The target was TDP-fucosamine acetyltransferase, or possibly one domain of it: MYILENDGVPSGCVAITHVDEATAQLRFYFLEPEMRGLGAGHKLLDMAIDFCKEKKYERVFLWTFSTLMAARHLYGSKGFQITDTHENNDWGEPVLEERWDLEL

The starting minibinder was: SLYYLDINMEFEDDGKKRLESFRLTSEVEGNMWFSFLFKIAGIEYSLIIEYNPEKDTATVEVYRIVNGKLKFLKRQEDKVKKQ

Predicted starting complex, target first:
């Protein structure tokens, strides 16, 4: 979990975390609906991918919910591919999670 | 463990001075990089934070987003606190 505090709420965010020398994880990808169609989602994702290439990671992966259609389309447009699925049966209703990987 | 980064950043954009304060709190350890989009007076900015674990510091940069391009405005280094 993370919290960014400021006078306003961020309209989008993305993070990259280190897994090992070859592998990074893309996390916390978020974009407010009003940013859709402005290219901000592509820009955030491009910046995250460029950072991974600069650091010489060989692969970056992420987990997302299968119902997040706009994000899934965006990941696919950058060459990410589904490599795993997982059904989460926590407190509430079951949720299908997908792992997407990008070779760098 | 919780990680705290208090950022007090003064930067200029088109001749106008801006002073912004951010606090990032995170439970994630190790090397981390963040990009946040935010707006001030209708202008879009990106705050980029890269954690430097060997020094317990973070590099913090701010860019203005102009026609889909990033215009560099300011870089600074801040200490990361652990609790």
């Amino acid at each position: 979990m993370y919290i960014l505090e400021n006078d306003g709420v961020p309209s989008g965010c993305v993070a990259i975390t280190h897994v090992d020398e070859a592998t990074a994880q893309l996390r916390f990808y978020f974009l407010e609906p009003e940013m859709r169609g402005l290219g901000a989602g592509h820009k955030l994702l491009d910046m995250a991918i460029d950072f991974c290439k600069e650091k010489k990671y060989e692969r970056v992966f992420l987990w997302t919910f299968s119902t997040l259609m706009a994000a899934r389309h965006l990941y696919g447009s950058k060459g990410f591919q589904i490599t795993d699925t997982h059904e989460n049966n926590d407190w509430g209703e079951p949720v299908l999670e997908e792992r997407w990987d990008l070779e760098l | 463990s919780l990680y705290y980064l208090d950022i007090n950043m003064e930067f200029e954009d088109d001749g106008k001075k801006r002073l912004e304060s951010f606090r990032l709190t995170s439970e994630v350890e190790g090397n981390m990089w963040f990009s946040f989009l935010f707006k001030i007076a209708g202008i879009e900015y990106s705050l980029i934070i890269e954690y430097n674990p060997e020094k317990d510091t973070a590099t913090v940069e701010v860019y203005r987003i102009v026609n889909g391009k990033l215009k560099f405005l300011k870089r600074q280094e801040d200490k990361v606190k652990k609790q």

All structures and outcomes described here were computed, and none was measured in an experiment.

The first mutant combined S21G and E50M, and its predicted binding deteriorated sharply. The binder's S21 had hydrogen bonded through its backbone to target N6, while E50 had rested against target F51 and formed a salt bridge with K55. The mutant could not be placed reliably. Glycine may have loosened the strand, and methionine could not replace the charge.

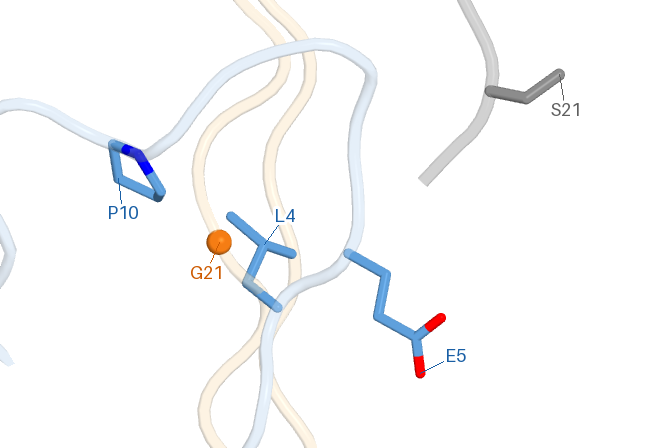
S21G overlaid on the earlier pose, with the old side chain in gray, the new residue in orange and target L4, E5 and P10 in blue. Each close-up shows one of several predicted models, with close polar atoms joined by dashes; only those that persist from model to model count as bonds in the text.

Carrying L24R and E27K, the binder was predicted to interact far more weakly than the running best. Its L24 had sat against target Y2 and L4, and E27 had paired backbones with target M1. No dependable pose emerged, perhaps because arginine put a charge against that largely nonpolar patch.

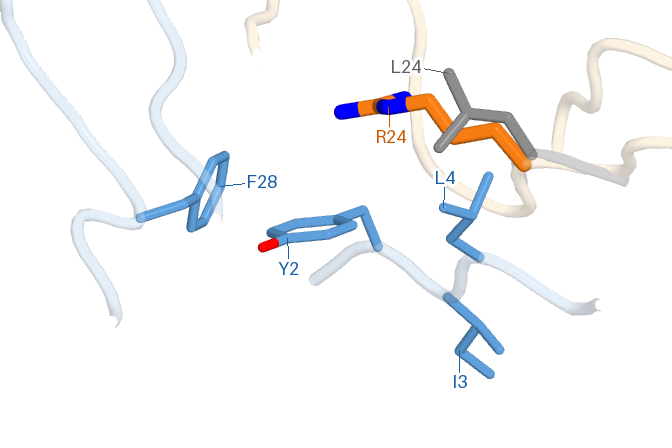
L24R overlaid on the earlier pose, near target Y2, I3, L4 and F28.

F22Q, R23K and W33S together yielded a looser binder in the model, with an uncertain placement. Previously, binder F22 had contacted target L4 and N6, R23 had paired with the backbone of target E5, and W33 had nestled among target V14, I16, M47, A48 and F51. Swapping aromatic rings for polar groups probably sacrificed hydrophobic burial.

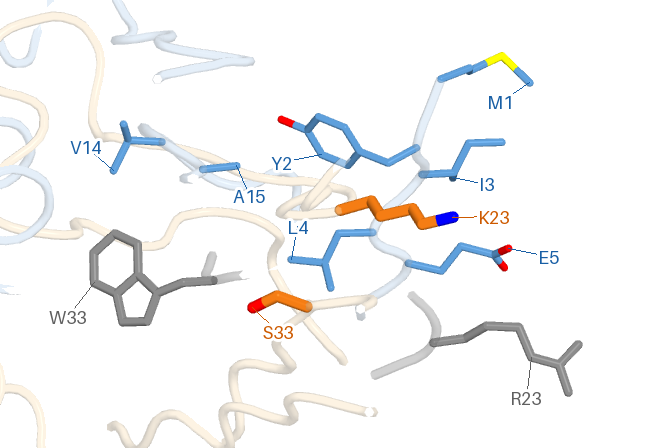
W33S and R23K overlaid on the earlier pose, with target residues including E5, V14 and A15.

The R23H, L24S and F34I variant showed poorer predicted binding and no well-defined pose. The backbone bond from binder R23 to target E5 need not have depended on arginine. The likelier cost was shrinking binder L24 and F34, which between them had covered target Y2, L4, A15 and F28.

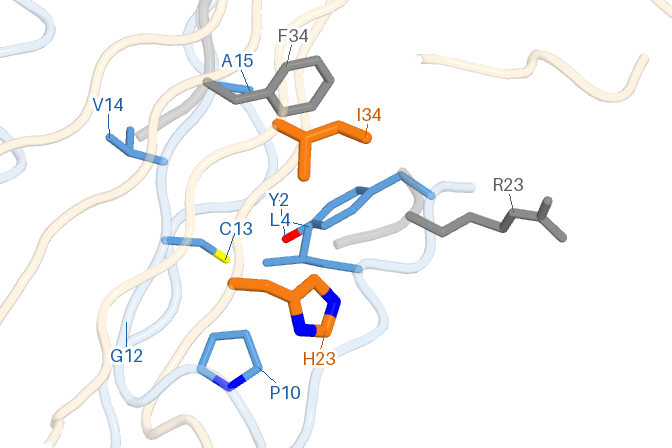
F34I and R23H overlaid on the earlier pose, with target residues including Y2, L4 and A15.

F22N, N31H and S35F amounted to a large predicted regression. Binder F22 had lain against target L4 and N6, while binder N31 and S35 had made backbone bonds to target H18 and V14, respectively. Without a trustworthy new pose, the contacts could not reveal which mutation mattered.

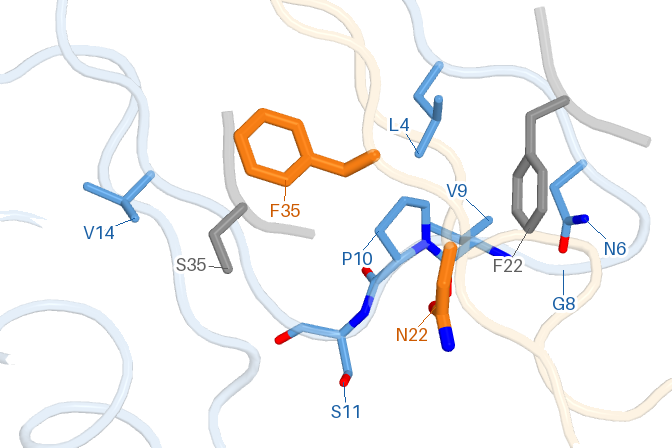
S35F and F22N overlaid on the earlier pose, with target residues including L4, N6 and V14.

For E20I with F36V, the takeaway was that predicted binding improved. Binder E20 had been close to target D7, so a neutral isoleucine plausibly relieved repulsion, even though it made no lasting contact itself. Binder F36 had covered target Y2, L4, P10 and C13, whereas valine only grazed P10, G12 and C13. The binder shifted, giving up backbone bonds to target I3 and E5 and gaining others to I16 and H18. This mutant became the running best.

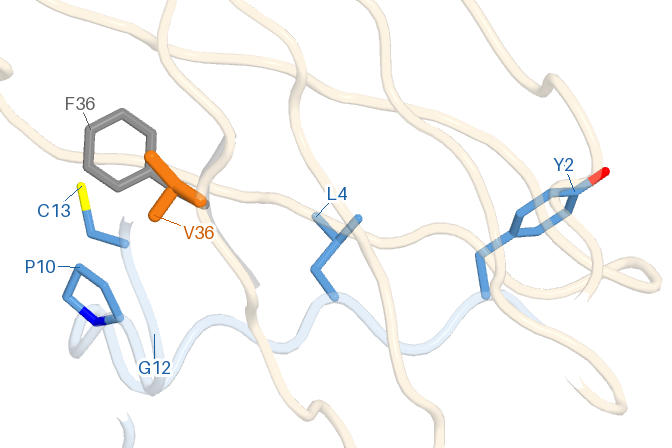
F36V beside target Y2, L4, P10, G12 and C13.

With I20Q, N31H and M32F, the modelled interaction was weaker than that of the running best. Binder Q20 gained a hydrogen bond to the backbone of target G8. However, H31 traded a hydrogen bond to target T17 for packing against H18, and binder positions 30 and 32 lost their backbone bonds to target H18 and I16. Disturbing this end of the strand may have outweighed the gain.

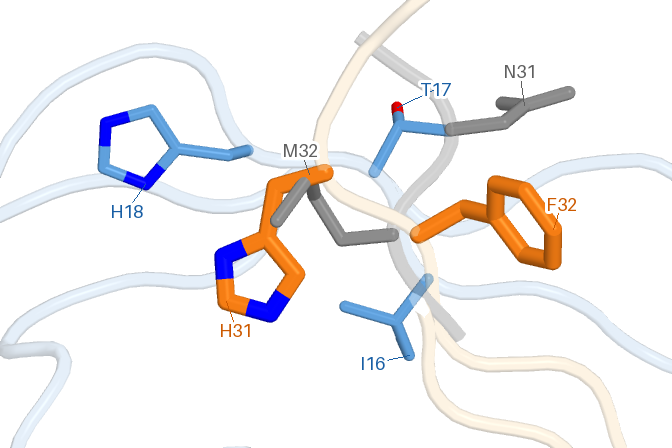
N31H and M32F near target I16, T17 and H18, with the old binder overlaid on the new pose.

Applying L19S, S26F and A41D gave a binder predicted to be tighter. Binder L19 had only brushed target N6, but S19 formed backbone bonds with target D7 and G8, and binder I20 and F22 settled against target P10. F26 lightly touched target Y29, D41 made no stable contact, and the bonds around target I16 to H18 rearranged. Better anchoring on the target's D7 loop was a plausible explanation, and all three mutations were carried forward.

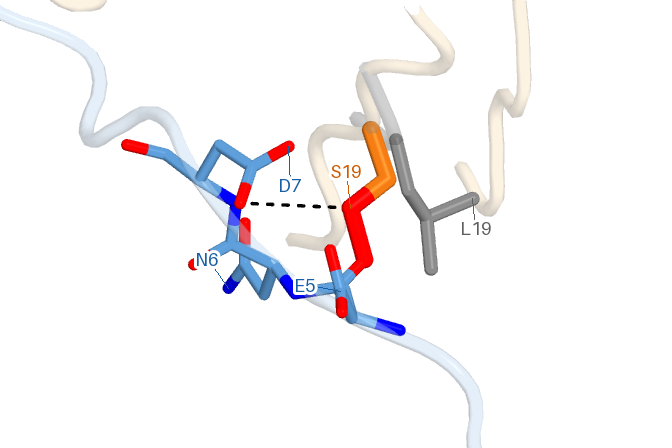
L19S beside target E5, N6 and D7.

The N31S, W33F and E50L mutant showed much poorer computed binding. Binder F33 kept tryptophan's partners, target I16, M47, A48 and F51, though with a smaller ring. S31 lost the backbone bond to target H18, which binder G30 took over. L50 still met target F51, but the salt bridges to target K55 and K43 disappeared. Reduced burial and lost charge pairing could both have contributed.

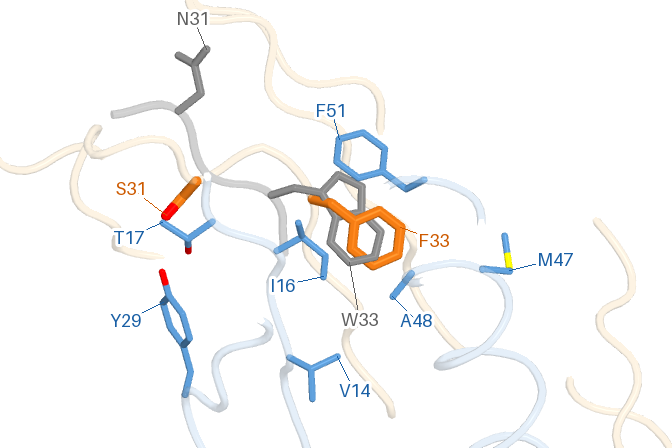
W33F and N31S, with target residues including I16, T17, M47, A48 and F51.

S35I, K39R and E44M came out as a predicted improvement on the running best. Binder I35 kept serine's backbone bond to target V14 and added packing against V14, I16, L44, M47 and A48, a hydrophobic patch between strand and helix that suited a branched aliphatic group. Binder W33 gave up target M47 and A48 and reached K55, which lost its salt bridge to binder E50. R39 stayed on target M35, and M44 joined it in place of a salt bridge to target K43. The isoleucine looked the likeliest contributor, although it was not tested alone. All three mutations were kept.

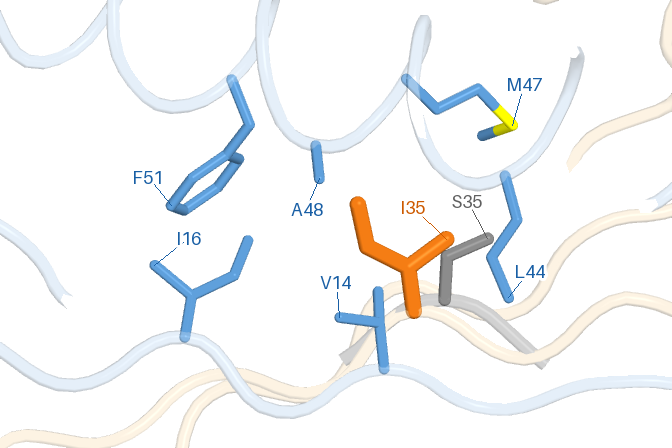
S35I among target V14, I16, L44, M47, A48 and F51.

With M32F and S46F, predicted binding deteriorated greatly. Binder F32 leaned on target T17, which methionine had only skimmed, and F46 extended serine's contact with target M47 to K43. Yet the pose moved, and binder S19 lost its bonds to target D7. The added bulk may have pushed the binder out of position.

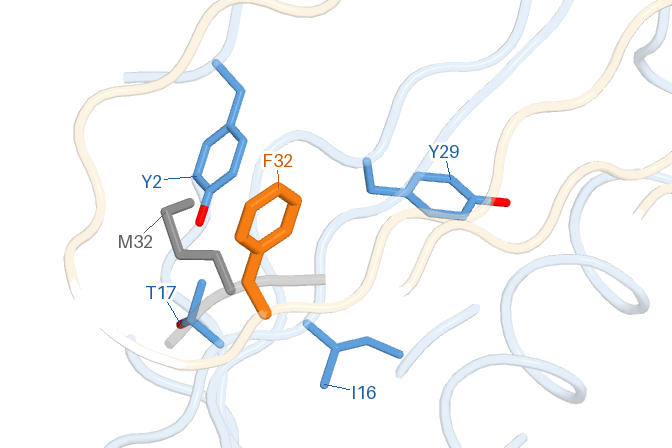
M32F near target Y2, I16, T17 and Y29.

Carrying S21L and L24V, the binder roughly matched the running best in predicted strength. L21 lost the backbone hydrogen bond to target N6, V24 fell short of target Y29, and binder S19 lost bonds to target D7 and G8. New hydrogen bonds from binder R39 to target V9 and S11, plus a salt bridge to E32, may have compensated. Neither mutation was retained.

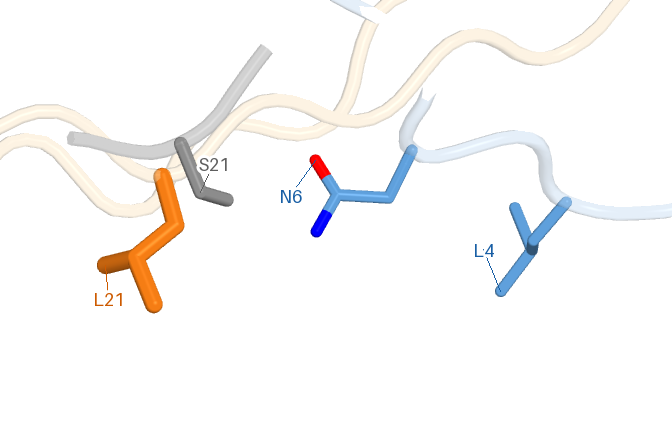
S21L beside target L4 and N6.

F22I, I35F and T59D yielded a binder expected to be looser. Binder F35 kept its backbone bond and touched target V14, M47 and F51, but lacked isoleucine's contacts with I16, L44 and A48, suggesting that a flat ring fitted this patch less well. I22 retained only a faint contact with target P10, and position 59 had no stable target contact before or after.

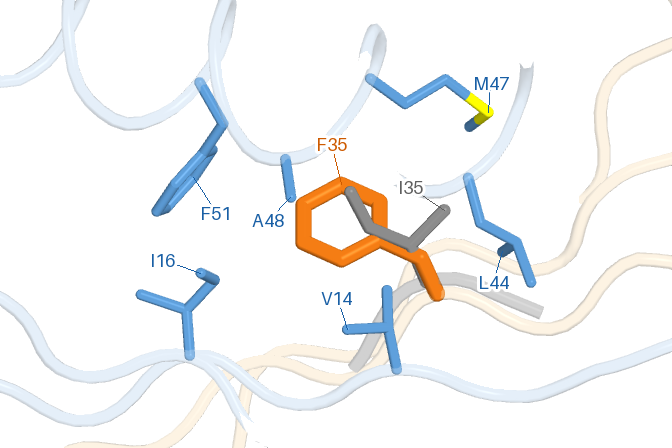
I35F among target V14, I16, L44, M47, A48 and F51.

The F22L, V36M and R39K variant showed poorer binding in the model. Binder L22 and M36 both lost the packing against target P10, although M36 kept C13, and K39 only grazed target S11 and M35. The pose shifted and binder S19 let go of target D7, possibly because the longer side chain at 36 needed more room.

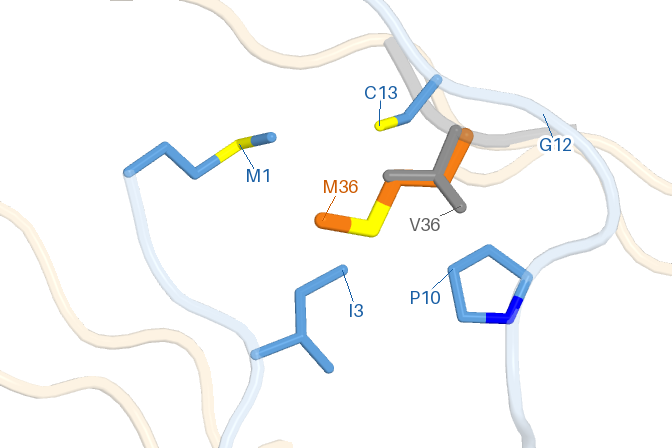
V36M, with target residues including P10, G12 and C13.

F34W with R39F brought essentially no predicted change from the running best. Binder W34 kept target A15 and Y29, adding contact with C13 and a hydrogen bond to Y29, while F39 reached target L38 as well as M35. These gains were perhaps offset as binder F26 left target Y29 and binder L37 lost a hydrogen bond to target S11. The running best stayed as it was.

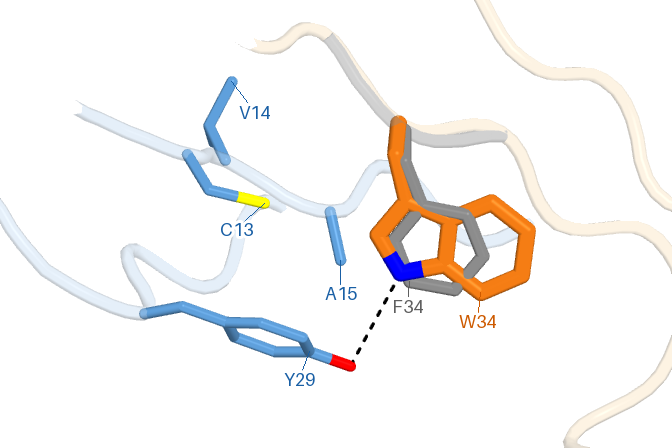
F34W beside target C13, V14, A15 and Y29.

For R18P, V36L and L37I, the result was a steep fall in predicted binding. Binder P18 lost arginine's light touch on target D7, and neighboring S19 lost its bonds there too. Proline lacks a backbone NH and may have distorted the strand. L36 kept target C13 but not P10, while I37 preserved backbone pairing with target S11 and G12 and contacted K43 and M47 as well as L44.

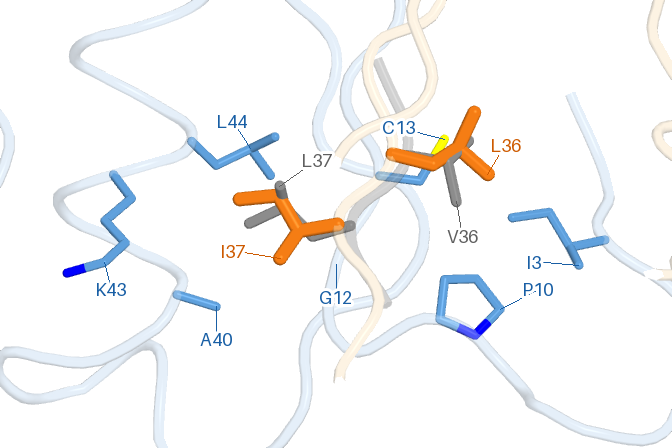
L37I and V36L, with target residues including P10, C13, K43 and L44.

Bearing S21L, W33Y and L37F, the binder had a far weaker predicted interaction than the running best, and no reliable pose. Its W33 had rested on target I16, H18, F51 and K55, and its L37 on target L44. S21L had already appeared in a neutral mutant despite losing the bond to target N6, so suspicion fell mainly on the other two mutations.

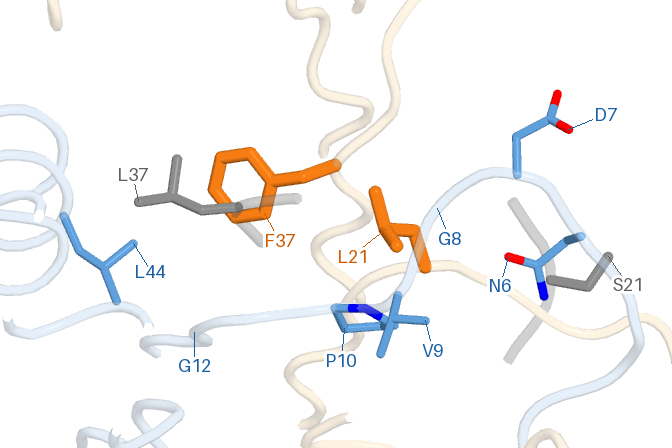
L37F and S21L overlaid on the earlier pose, with target residues including N6, G12 and L44.

E29Y and V36H, applied together, gave a looser binder in the prediction. Binder Y29 replaced a salt bridge to target R27 with packing against T17 and R27, and H36 met target L4 instead of P10 and C13. The binder shifted, regaining some starting contacts while its S19 lost the bonds to target D7. A ring at position 36 may have encouraged that older arrangement.

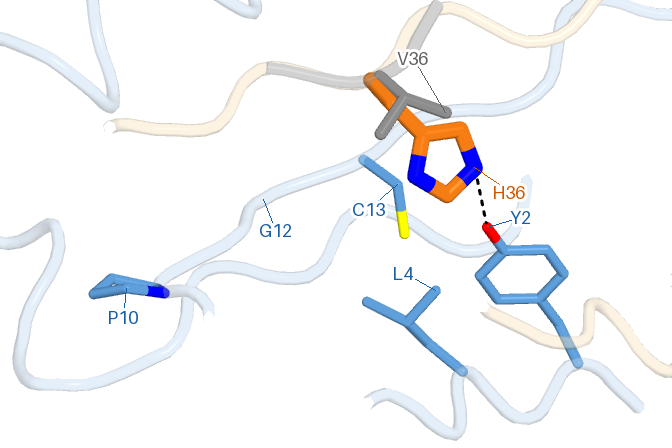
V36H near target Y2, L4, P10, G12 and C13.

The best design overall carried L19S, E20I, S26F, S35I, F36V, K39R, A41D and E44M, and was predicted to bind far better than the start: SLYYLDINMEFEDDGKKRSISFRLTFEVEGNMWFIVLFRIDGIMYSLIIEYNPEKDTATVEVYRIVNGKLKFLKRQEDKVKKQ

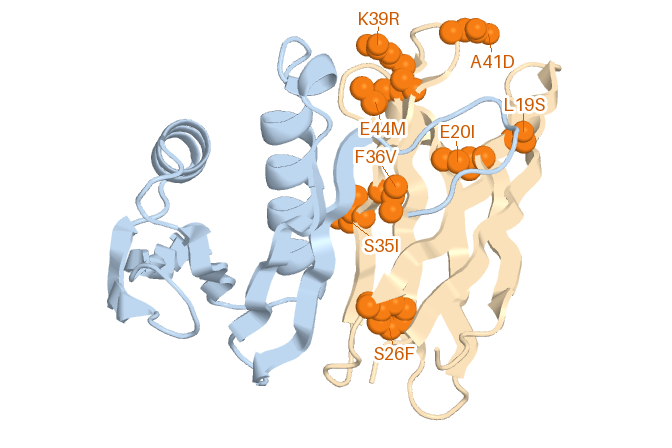
The whole final complex, with the target in pale blue, the binder in pale orange and side chains that differ from the start as orange spheres.

Taken together, the predictions favored a binder that paired backbones with the target's S11 to H18 strand through positions 31, 33, 35 and 37. Along that stretch they preferred tryptophan at 33 against target I16 and F51, isoleucine at 35 between the target's strand and helix, compact valine at 36 against target P10 and C13, and leucine at 37 against target L44. Near the target's D7 loop, they favored serine at binder position 19, an uncharged hydrophobic residue at 20 and phenylalanine at 22. Binder positions 34 and 39 appeared more forgiving, accepting tryptophan and phenylalanine together.

The predictions disfavored an acid near target D7, side chains larger than valine at binder position 36, smaller replacements for W33, phenylalanine at 32, 35, 37 or 46, and proline at 18. Because the mutations came in groups, each of these preferences remained an inference. In general, added packing was favored when it fitted the target's hydrophobic patch and left the backbone hydrogen bonds in place.